# Mutating a nanobody against a DUF6673 domain-containing protein

Target, a DUF6673 domain-containing protein: MLKVNGLELGFDITAPDDLHRYLDAAKAMDEAAASAPPLPKAEALSTREGLQAYTAYIEGQCKLLTDFVDNAFGDGTCNALLGPKTSLSGLMDVVAALREAVAAQGQQAGERIAAYMPNRATQGEK

Starting nanobody, numbered sequentially along its chain: QLQLQESGPGLVKPSETLSLTCTVSGGPLSSFLSALSWIRQPPGKGLEWIGHILSDGSTYYNPSLENRVTISVDTSKNQFSLKLSSVTAADTAVYYCARAVPLYPGLLDILYRGQGTLVTVSS

Computed backbone of the complex, before any changes:
């Protein structure tokens, strides 16, 4: 169970299907971001064409982050975490929270797996 | 296509600072999920994670190195850097820069990696 923004998600880093889905979604987002057009320069924002390019950039980035969340955690997850207003800053916060929650789960899973080692003995060391 | 390339001196004297730069070409320096990381492989040993930096500037370092490591970003040059202070012969290794998905500190799924650069610490 992964807790993010007051919601419980069914993600389990020790479940191979969940881990594969997360990694595949992250790779797809990173590849799409790598080929995305850059943010327009500030000078361009003084024209209608520049503002249209900025708007398209923001929409594209929002789509990348929304797709990542829903691909990694299931359809509708981003909407449930973000709430009624879509914004790039809100999506960035959602993705950061998910990354941190996954990392925390991964740390704990690593400790639990070490505790199951067949040869593990009480050493009395500290 | 996105590419990473390490640059810096191949020879560093003991007690000095190892300084490497990674230049990212063919795309943006970072994304919201990926980390910019430094990894090394000492002779005859496996890969060792040095540290990484996230898009929000948060840094994570290998506890065995953390007092000697600084990772920084220069977005204007599309570069990130490693400084490792007070080097000894034990720091001789092939150094790699990478762009990766962090699962947690020290465990990364590498998406792009440079070719590596050998740094030898020697008098």
């Amino acid at each position: 169970m992964l807790k993010v923004n007051g919601l419980e998600l069914g993600f389990d880093i020790t479940a191979p299907d969940d881990l594969h889905r997360y990694l595949d979604a992250a790779k797809a987002m990173d590849e799409a971001a790598a080929s995305a057009p850059p943010l327009p320069k500030a000078e361009a924002l003084s024209t209608r064409e520049g503002l249209q390019a900025y708007t398209a950039y923001i929409e594209g980035q929002c789509k990348l982050l929304t797709d990542f969340v829903d691909n990694a955690f299931g359809d509708g997850t981003c909407n449930a975490l973000l709430g009624p207003k879509t914004s790039l800053s809100g999506l960035m916060d959602v993705v950061a929270a998910l990354r941190e929650a996954v990392a925390a789960q991964g740390q704990q899973a690593g400790e639990r797996i070490a505790a199951y080692m067949p040869n593990r003995a009480t050493q009395g060391e500290k | 296509q996105l590419q990473l390339q390490e640059s810096g001196p191949g020879l560093v004297k003991p007690s000095e600072t190892l300084s490497l730069t990674c230049t990212v070409s063919g795309g943006p320096l970072s994304s919201f999920l990926s980390a910019l990381s430094w990894i090394r492989q000492p002779p005859g040993k496996g890969l060792e994670w040095i540290g990484h930096i996230l898009s929000d500037g948060s840094t994570y370092y290998n506890p065995s190195l953390e007092n000697r490591v600084t990772i920084s970003v220069d977005t204007s040059k599309n570069q990130f850097s490693l400084k490792l202070s007070s080097v000894t012969a034990a720091d001789t290794a092939v150094y790699y820069c990478a762009r990766a998905v962090p699962l947690y500190p020290g465990l990364l799924d590498i998406l792009y990696r440079g070719q590596g650069t050998l740094v030898t610490v020697s008098s």

All structures and effects described here were computed predictions, and none was tested experimentally.

## The rim of the interface

The first step, G27L with D109I, was predicted to be a large regression from the starting design. Binder Gly27 in CDR1 had only grazed target Ala34, while Asp109 in CDR3 had rested against target Leu23. The variant could not be placed reliably on the target. Losing glycine's backbone freedom may have distorted CDR1, but neither mutation was tried alone. The start remained the running best.

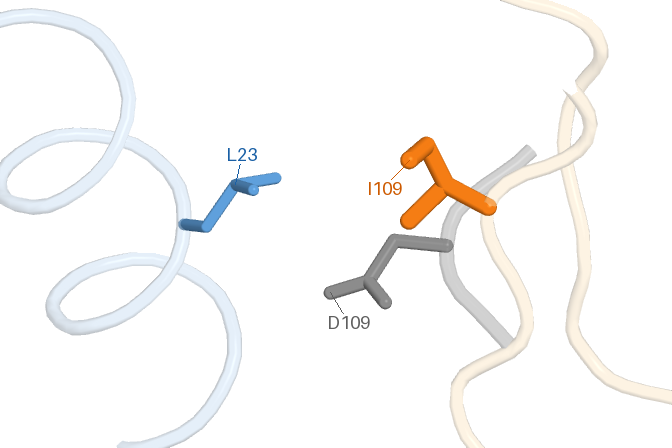
D109I overlaid on the earlier pose near target Leu23, with the old side chain gray, the new one orange and the target blue. In every panel, a dashed line is a polar contact in that particular model; the text goes by what most predictions agree on, which may be fewer bonds.

## Around target Ala26

V101I with L108E seemed to help predicted binding, and both entered the running best. Binder Val101 had packed against target Ala26; Ile101, one carbon larger, also reached target Leu23. Binder position 108 made no lasting contact as either leucine or glutamate. The added hydrophobic packing was a plausible cause, although the pair could not be separated.

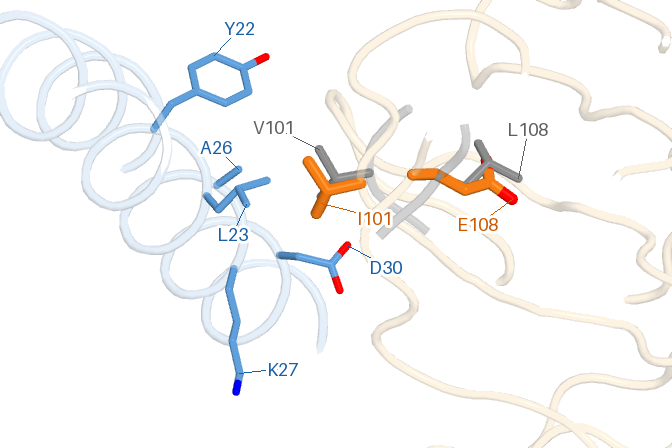
V101I and L108E with target Tyr22, Leu23, Ala26, Lys27 and Asp30.

Modelled in complex with the target, the L33V variant was seemingly a stronger binder and became the running best. Binder Leu33 in CDR1 had sat against target Ala26, Met29, Phe68 and Val95. Valine gave up Val95, kept the rest and added target Asp30. The shorter, branched side chain may have let the loop settle closer to the helix carrying Asp30.

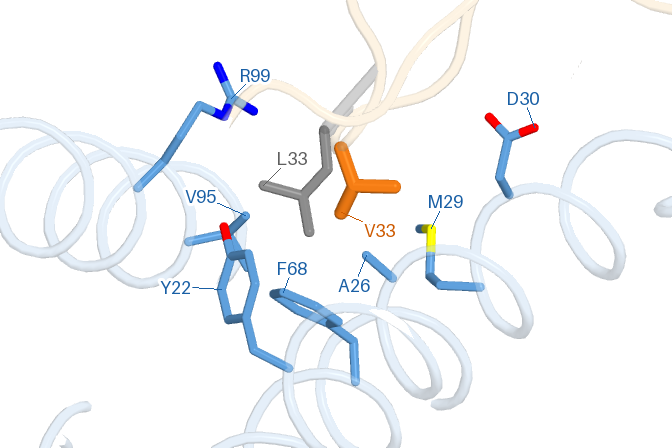
L33V among target Ala26, Met29, Asp30, Phe68 and Val95.

## Hydrophobic side chains across the loops

Together, F32Y, V33M, L54Q and L103N within the binding loops strongly disfavored predicted binding and were dropped. Binder Phe32 had lain against target Met29, Leu65 and Met92, and binder Leu103 against target Ile13, Leu19, Tyr22 and Leu23. No dependable arrangement emerged afterward. Polar groups probably suited these greasy patches poorly, though lengthening binder Val33 or disturbing Leu54's contact with target Arg99 could also have contributed.

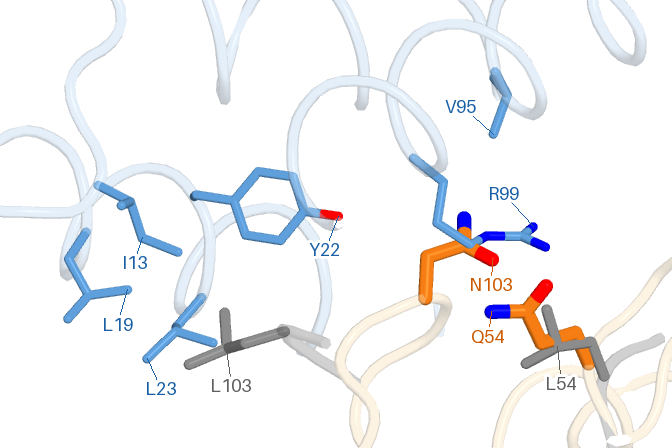
L103N and L54Q on the earlier pose, with target Ile13, Leu19, Tyr22, Leu23, Val95 and Arg99.

Upon F32V and Y104N, the complex was predicted to form far less readily, so neither was kept. Binder Tyr104 had covered target Ala103, Gly106 and Gln107. With its ring and that of Phe32 both gone, the binder's placement became uncertain, perhaps because CDR1 and CDR3 lost packing surface at once.

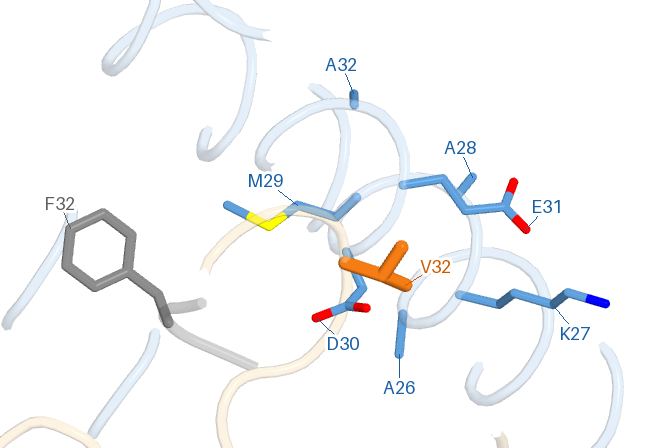
F32V on the earlier pose, beside the target stretch from Ala26 to Ala32.

## CDR2 and the CDR3 flank

The affinity of the variant with L54Y, Y104F, E108I and D109E was estimated to be lower than that of the running best, which stood. Binder Tyr54 still met target Arg99, Phe104 added target Gly110, and Ile108 found no steady partner. Binder Glu109 packed against target Leu23 and formed a salt bridge with target Lys27, while binder Val33 lost target Asp30. These mostly richer contacts did not explain the decline.

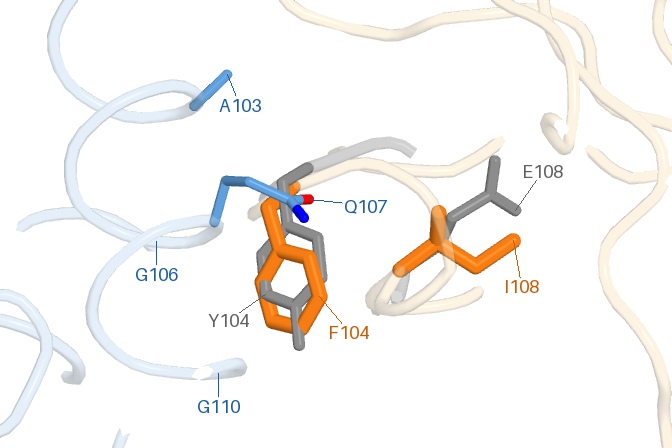
Y104F and E108I with target Ala103, Gly106, Gln107 and Gly110.

L54Y alone gave essentially no predicted change from the running best and was not adopted at this step. Tyrosine lay against target Arg99 as leucine had, and binder Val33 again lost target Asp30. That loss by itself therefore seemed an unlikely cause of the previous decline, which pointed toward the CDR3 mutations.

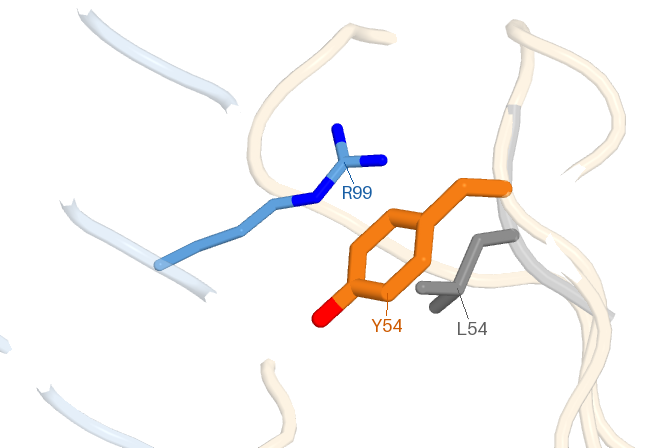
L54Y beside target Arg99.

Y60N seemed not to matter for modelled binding and was left out. Neither tyrosine nor asparagine at this CDR2 position touched the target consistently, so there was presumably little to lose.

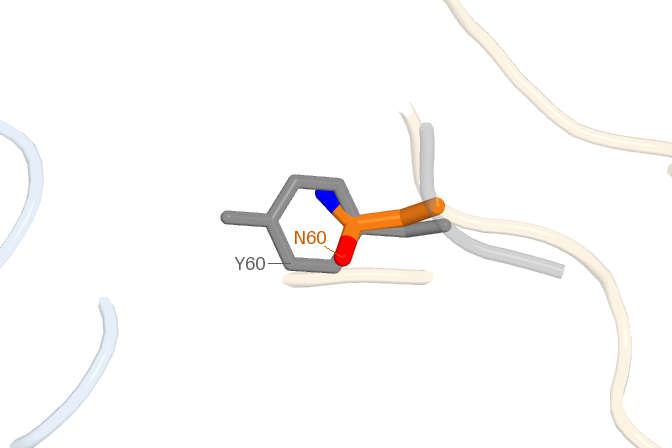
Y60N, with no target residue near enough to be drawn.

## Target Asp30 and the nonpolar patches

The variant carrying F32P, R99Y, L103I and Y104F, modelled with the target, was seemingly a much weaker binder and was discarded. It had no trustworthy bound position. Binder Arg99 had formed a salt bridge with target Asp30, which neutral tyrosine could not reproduce. Binder Phe32 had made a backbone hydrogen bond to the target's own Arg99, and proline may have bent that backbone as well as removing the ring. No single mutation could be blamed.

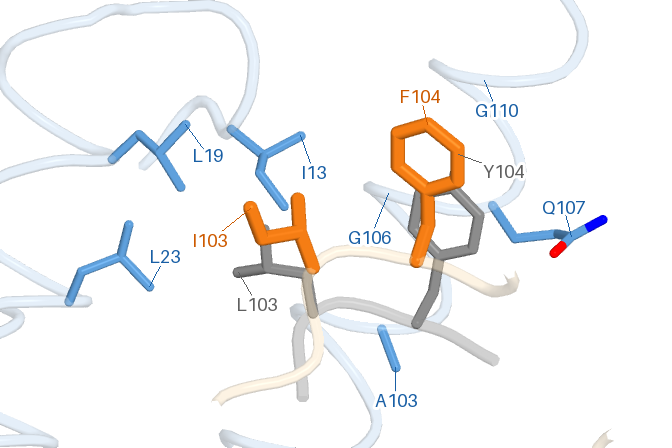
L103I and Y104F with target Ile13, Leu19, Leu23, Ala103, Gly106, Gln107 and Gly110.

S34R and S55L within the binding region were computed to disfavor binding heavily, leaving the running best unchanged. Binder Ser34 had hydrogen-bonded to target Asp30, and Ser55 had brushed target Arg99. Although arginine can pair with aspartate, no convincing complex resulted. One or both serine sites may have lacked room for a larger side chain.

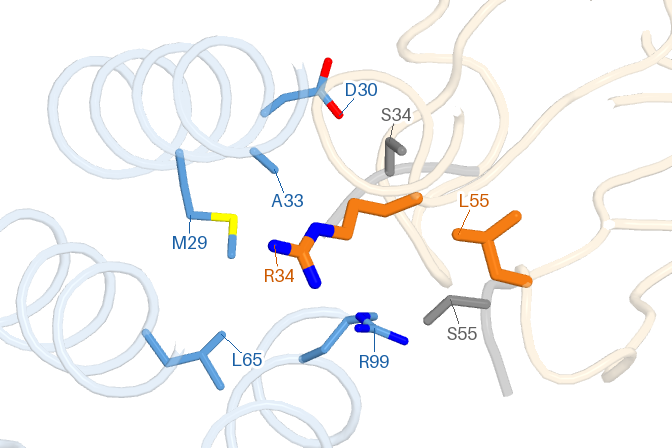
S34R and S55L on the earlier pose, with target Met29, Asp30, Ala33, Leu65 and Arg99.

Upon F32V and L103V, the complex was expected to form much less readily, and the pair was dropped. The binder shifted, neither valine held a lasting contact, and binder Ser31 stopped packing against target Asp30. Both replacements were hydrophobic, which suggested that reach and shape also mattered on at least one of the patches that Phe32 and Leu103 had occupied.

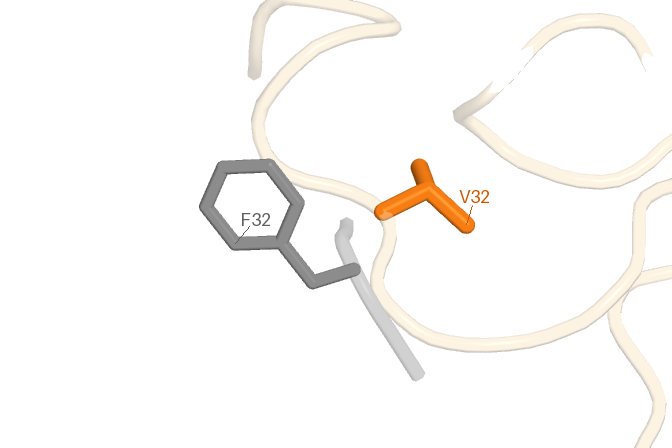
F32V with the old binder overlaid on the new pose and no target residue close enough to draw.

The step combining S31I, S55A, L103D and G106I was a large predicted regression from the running best and was not kept. Its binding geometry was unresolved. Isoleucine lacked the hydroxyl of binder Ser31, which had hydrogen-bonded to target Asp30, and aspartate brought a charge to Leu103's nonpolar site. Either could have been costly. Binder Ser55 and Gly106 had made little or no contact, but might have shaped their loops.

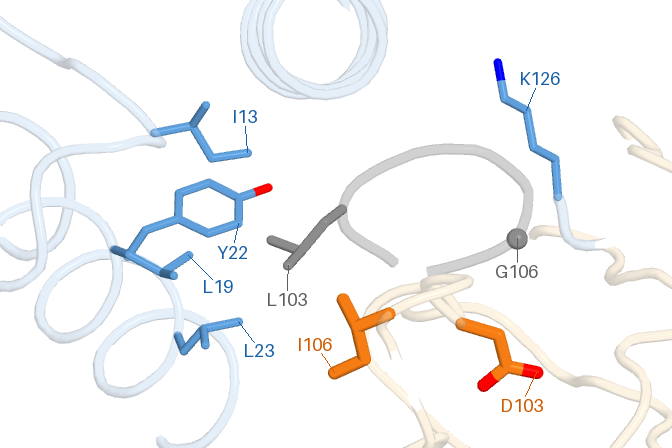
L103D and G106I on the earlier pose, with target Ile13, Leu19, Tyr22, Leu23 and Lys126.

L103F alone seemed to hurt predicted binding severely, so leucine stayed. Its packing against target Ile13, Leu19, Tyr22 and Leu23 gave way to an ill-defined complex. The rigid ring was probably too bulky. Every variant with asparagine, aspartate, valine or isoleucine here had also fared badly, consistent with a close fit to leucine, though those carried other mutations.

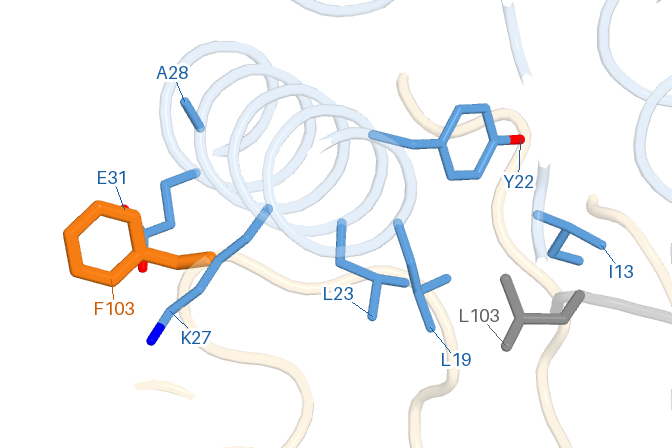
L103F on the earlier pose, with target residues including Ile13, Leu19, Tyr22 and Leu23.

In the modelled complex, the variant with P28L and S31K was seemingly a far weaker binder, and it was set aside. Binder Pro28 had rested on target Ala34, and Ser31 had both packed against and hydrogen-bonded to target Asp30. No reliable placement remained, despite lysine's complementary charge. CDR1 may have needed proline's rigidity, serine's compactness, or both.

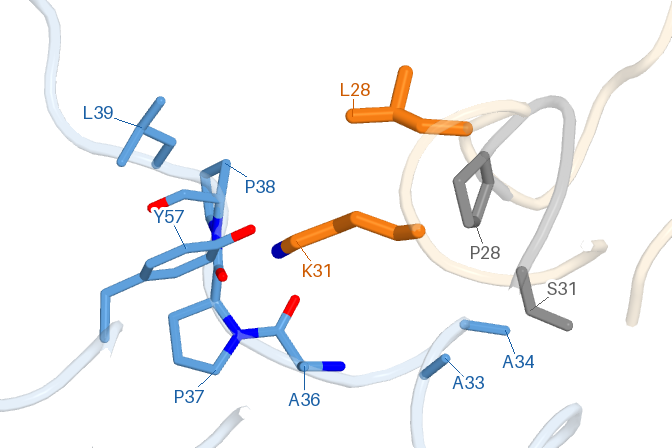
S31K and P28L on the earlier pose, with target residues including Ala33, Ala34, Pro37 and Tyr57.

## The target helix from Arg99 to Gln107

S34A, L54Y, Y60W and Y104G within the binding loops together favored predicted binding, and all were carried forward. Binder Ala34 lost serine's hydrogen bond to target Asp30, Tyr54 stayed against target Arg99, and Trp60 just reached target Gln107. Binder Gly104 only skimmed target Ala103 and Gln107, where tyrosine had packed.

Elsewhere, binder Phe32 traded packing on target Leu65 for target Arg99, Pro105 gained target Gln107, Asp109 settled against target Leu23, and Val33 lost target Asp30. Glycine may have allowed CDR3 to reseat, but only L54Y had been tried alone, with a neutral result, so the gain belonged to the combination.

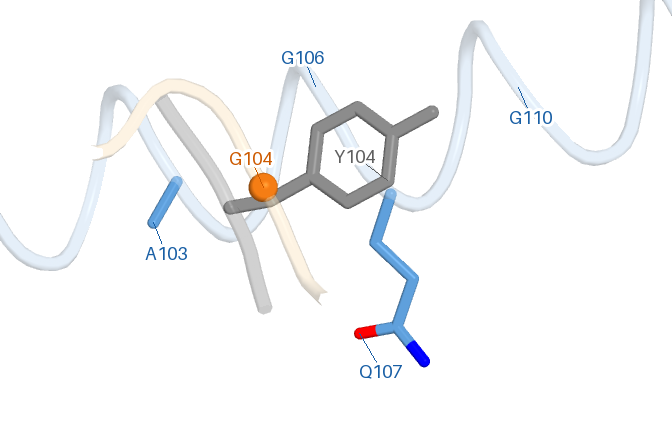
Y104G beside target Ala103, Gly106, Gln107 and Gly110.

With G104F and G106Y, affinity was estimated to be far lower than that of the running best, and both glycines stayed. Binder Gly104 had touched the target only lightly and binder Gly106 not steadily, yet the variant had no credible bound arrangement. Earlier complexes had accommodated rings at position 104, so crowding or backbone strain at 106 was a reasonable but unproven explanation.

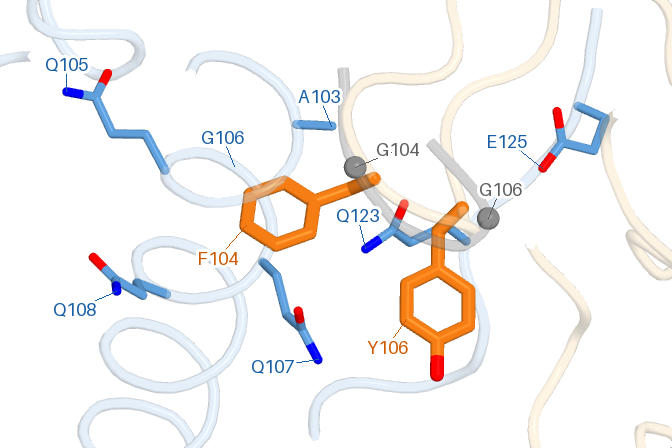
G104F and G106Y on the earlier pose, with target residues including Ala103, Gln105, Gly106 and Gln107.

## The whole interface

The best design overall carried L33V, S34A, L54Y, Y60W, V101I, Y104G and L108E. It was predicted to bind far better than the start, with a confidently modelled interface.

Final sequence: QLQLQESGPGLVKPSETLSLTCTVSGGPLSSFVAALSWIRQPPGKGLEWIGHIYSDGSTWYNPSLENRVTISVDTSKNQFSLKLSSVTAADTAVYYCARAIPLGPGLEDILYRGQGTLVTVSS

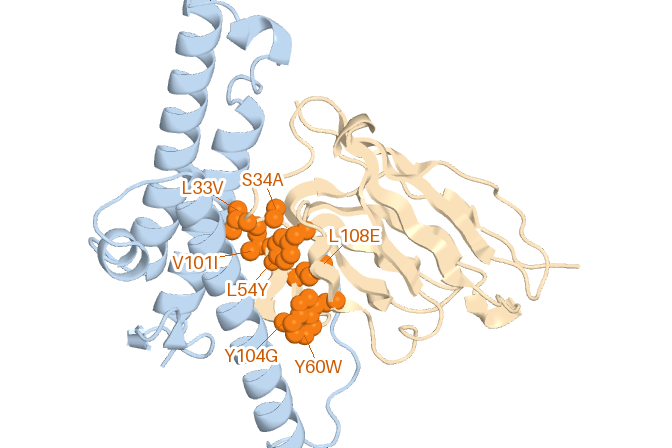
The final complex, with the target pale blue, the binder pale orange and side chains differing from the start as orange spheres.

The predictions favored closely fitted hydrophobic side chains on the target's helices. In CDR1, these were an aromatic Phe32 against target Met92, Val95, Ala96 and Arg99, a compact Val33 against target Ala26, Met29 and Phe68, and Pro28 against target Ala33 and Ala34. In CDR3, Ile101 covered target Leu23 and Ala26, while Leu103 fitted target Ile13, Leu19, Tyr22 and Leu23. Binder Pro105, Asp109 and Leu111 extended the packing.

The favored design also paired the target's charges. Target Asp30 received a hydrogen bond from binder Ser31 and a salt bridge from binder Arg99, while target Arg99 met binder Tyr54 and formed a salt bridge with binder Asp56. The binder's Ser34 hydrogen bond and Tyr104 ring were dispensable in the final combination.

The clearest thing to avoid was phenylalanine at binder position 103. The predictions also disfavored combinations that replaced Phe32 or Leu103, or that put bulky side chains at the binder's small residues 27, 31, 34, 55 and 106.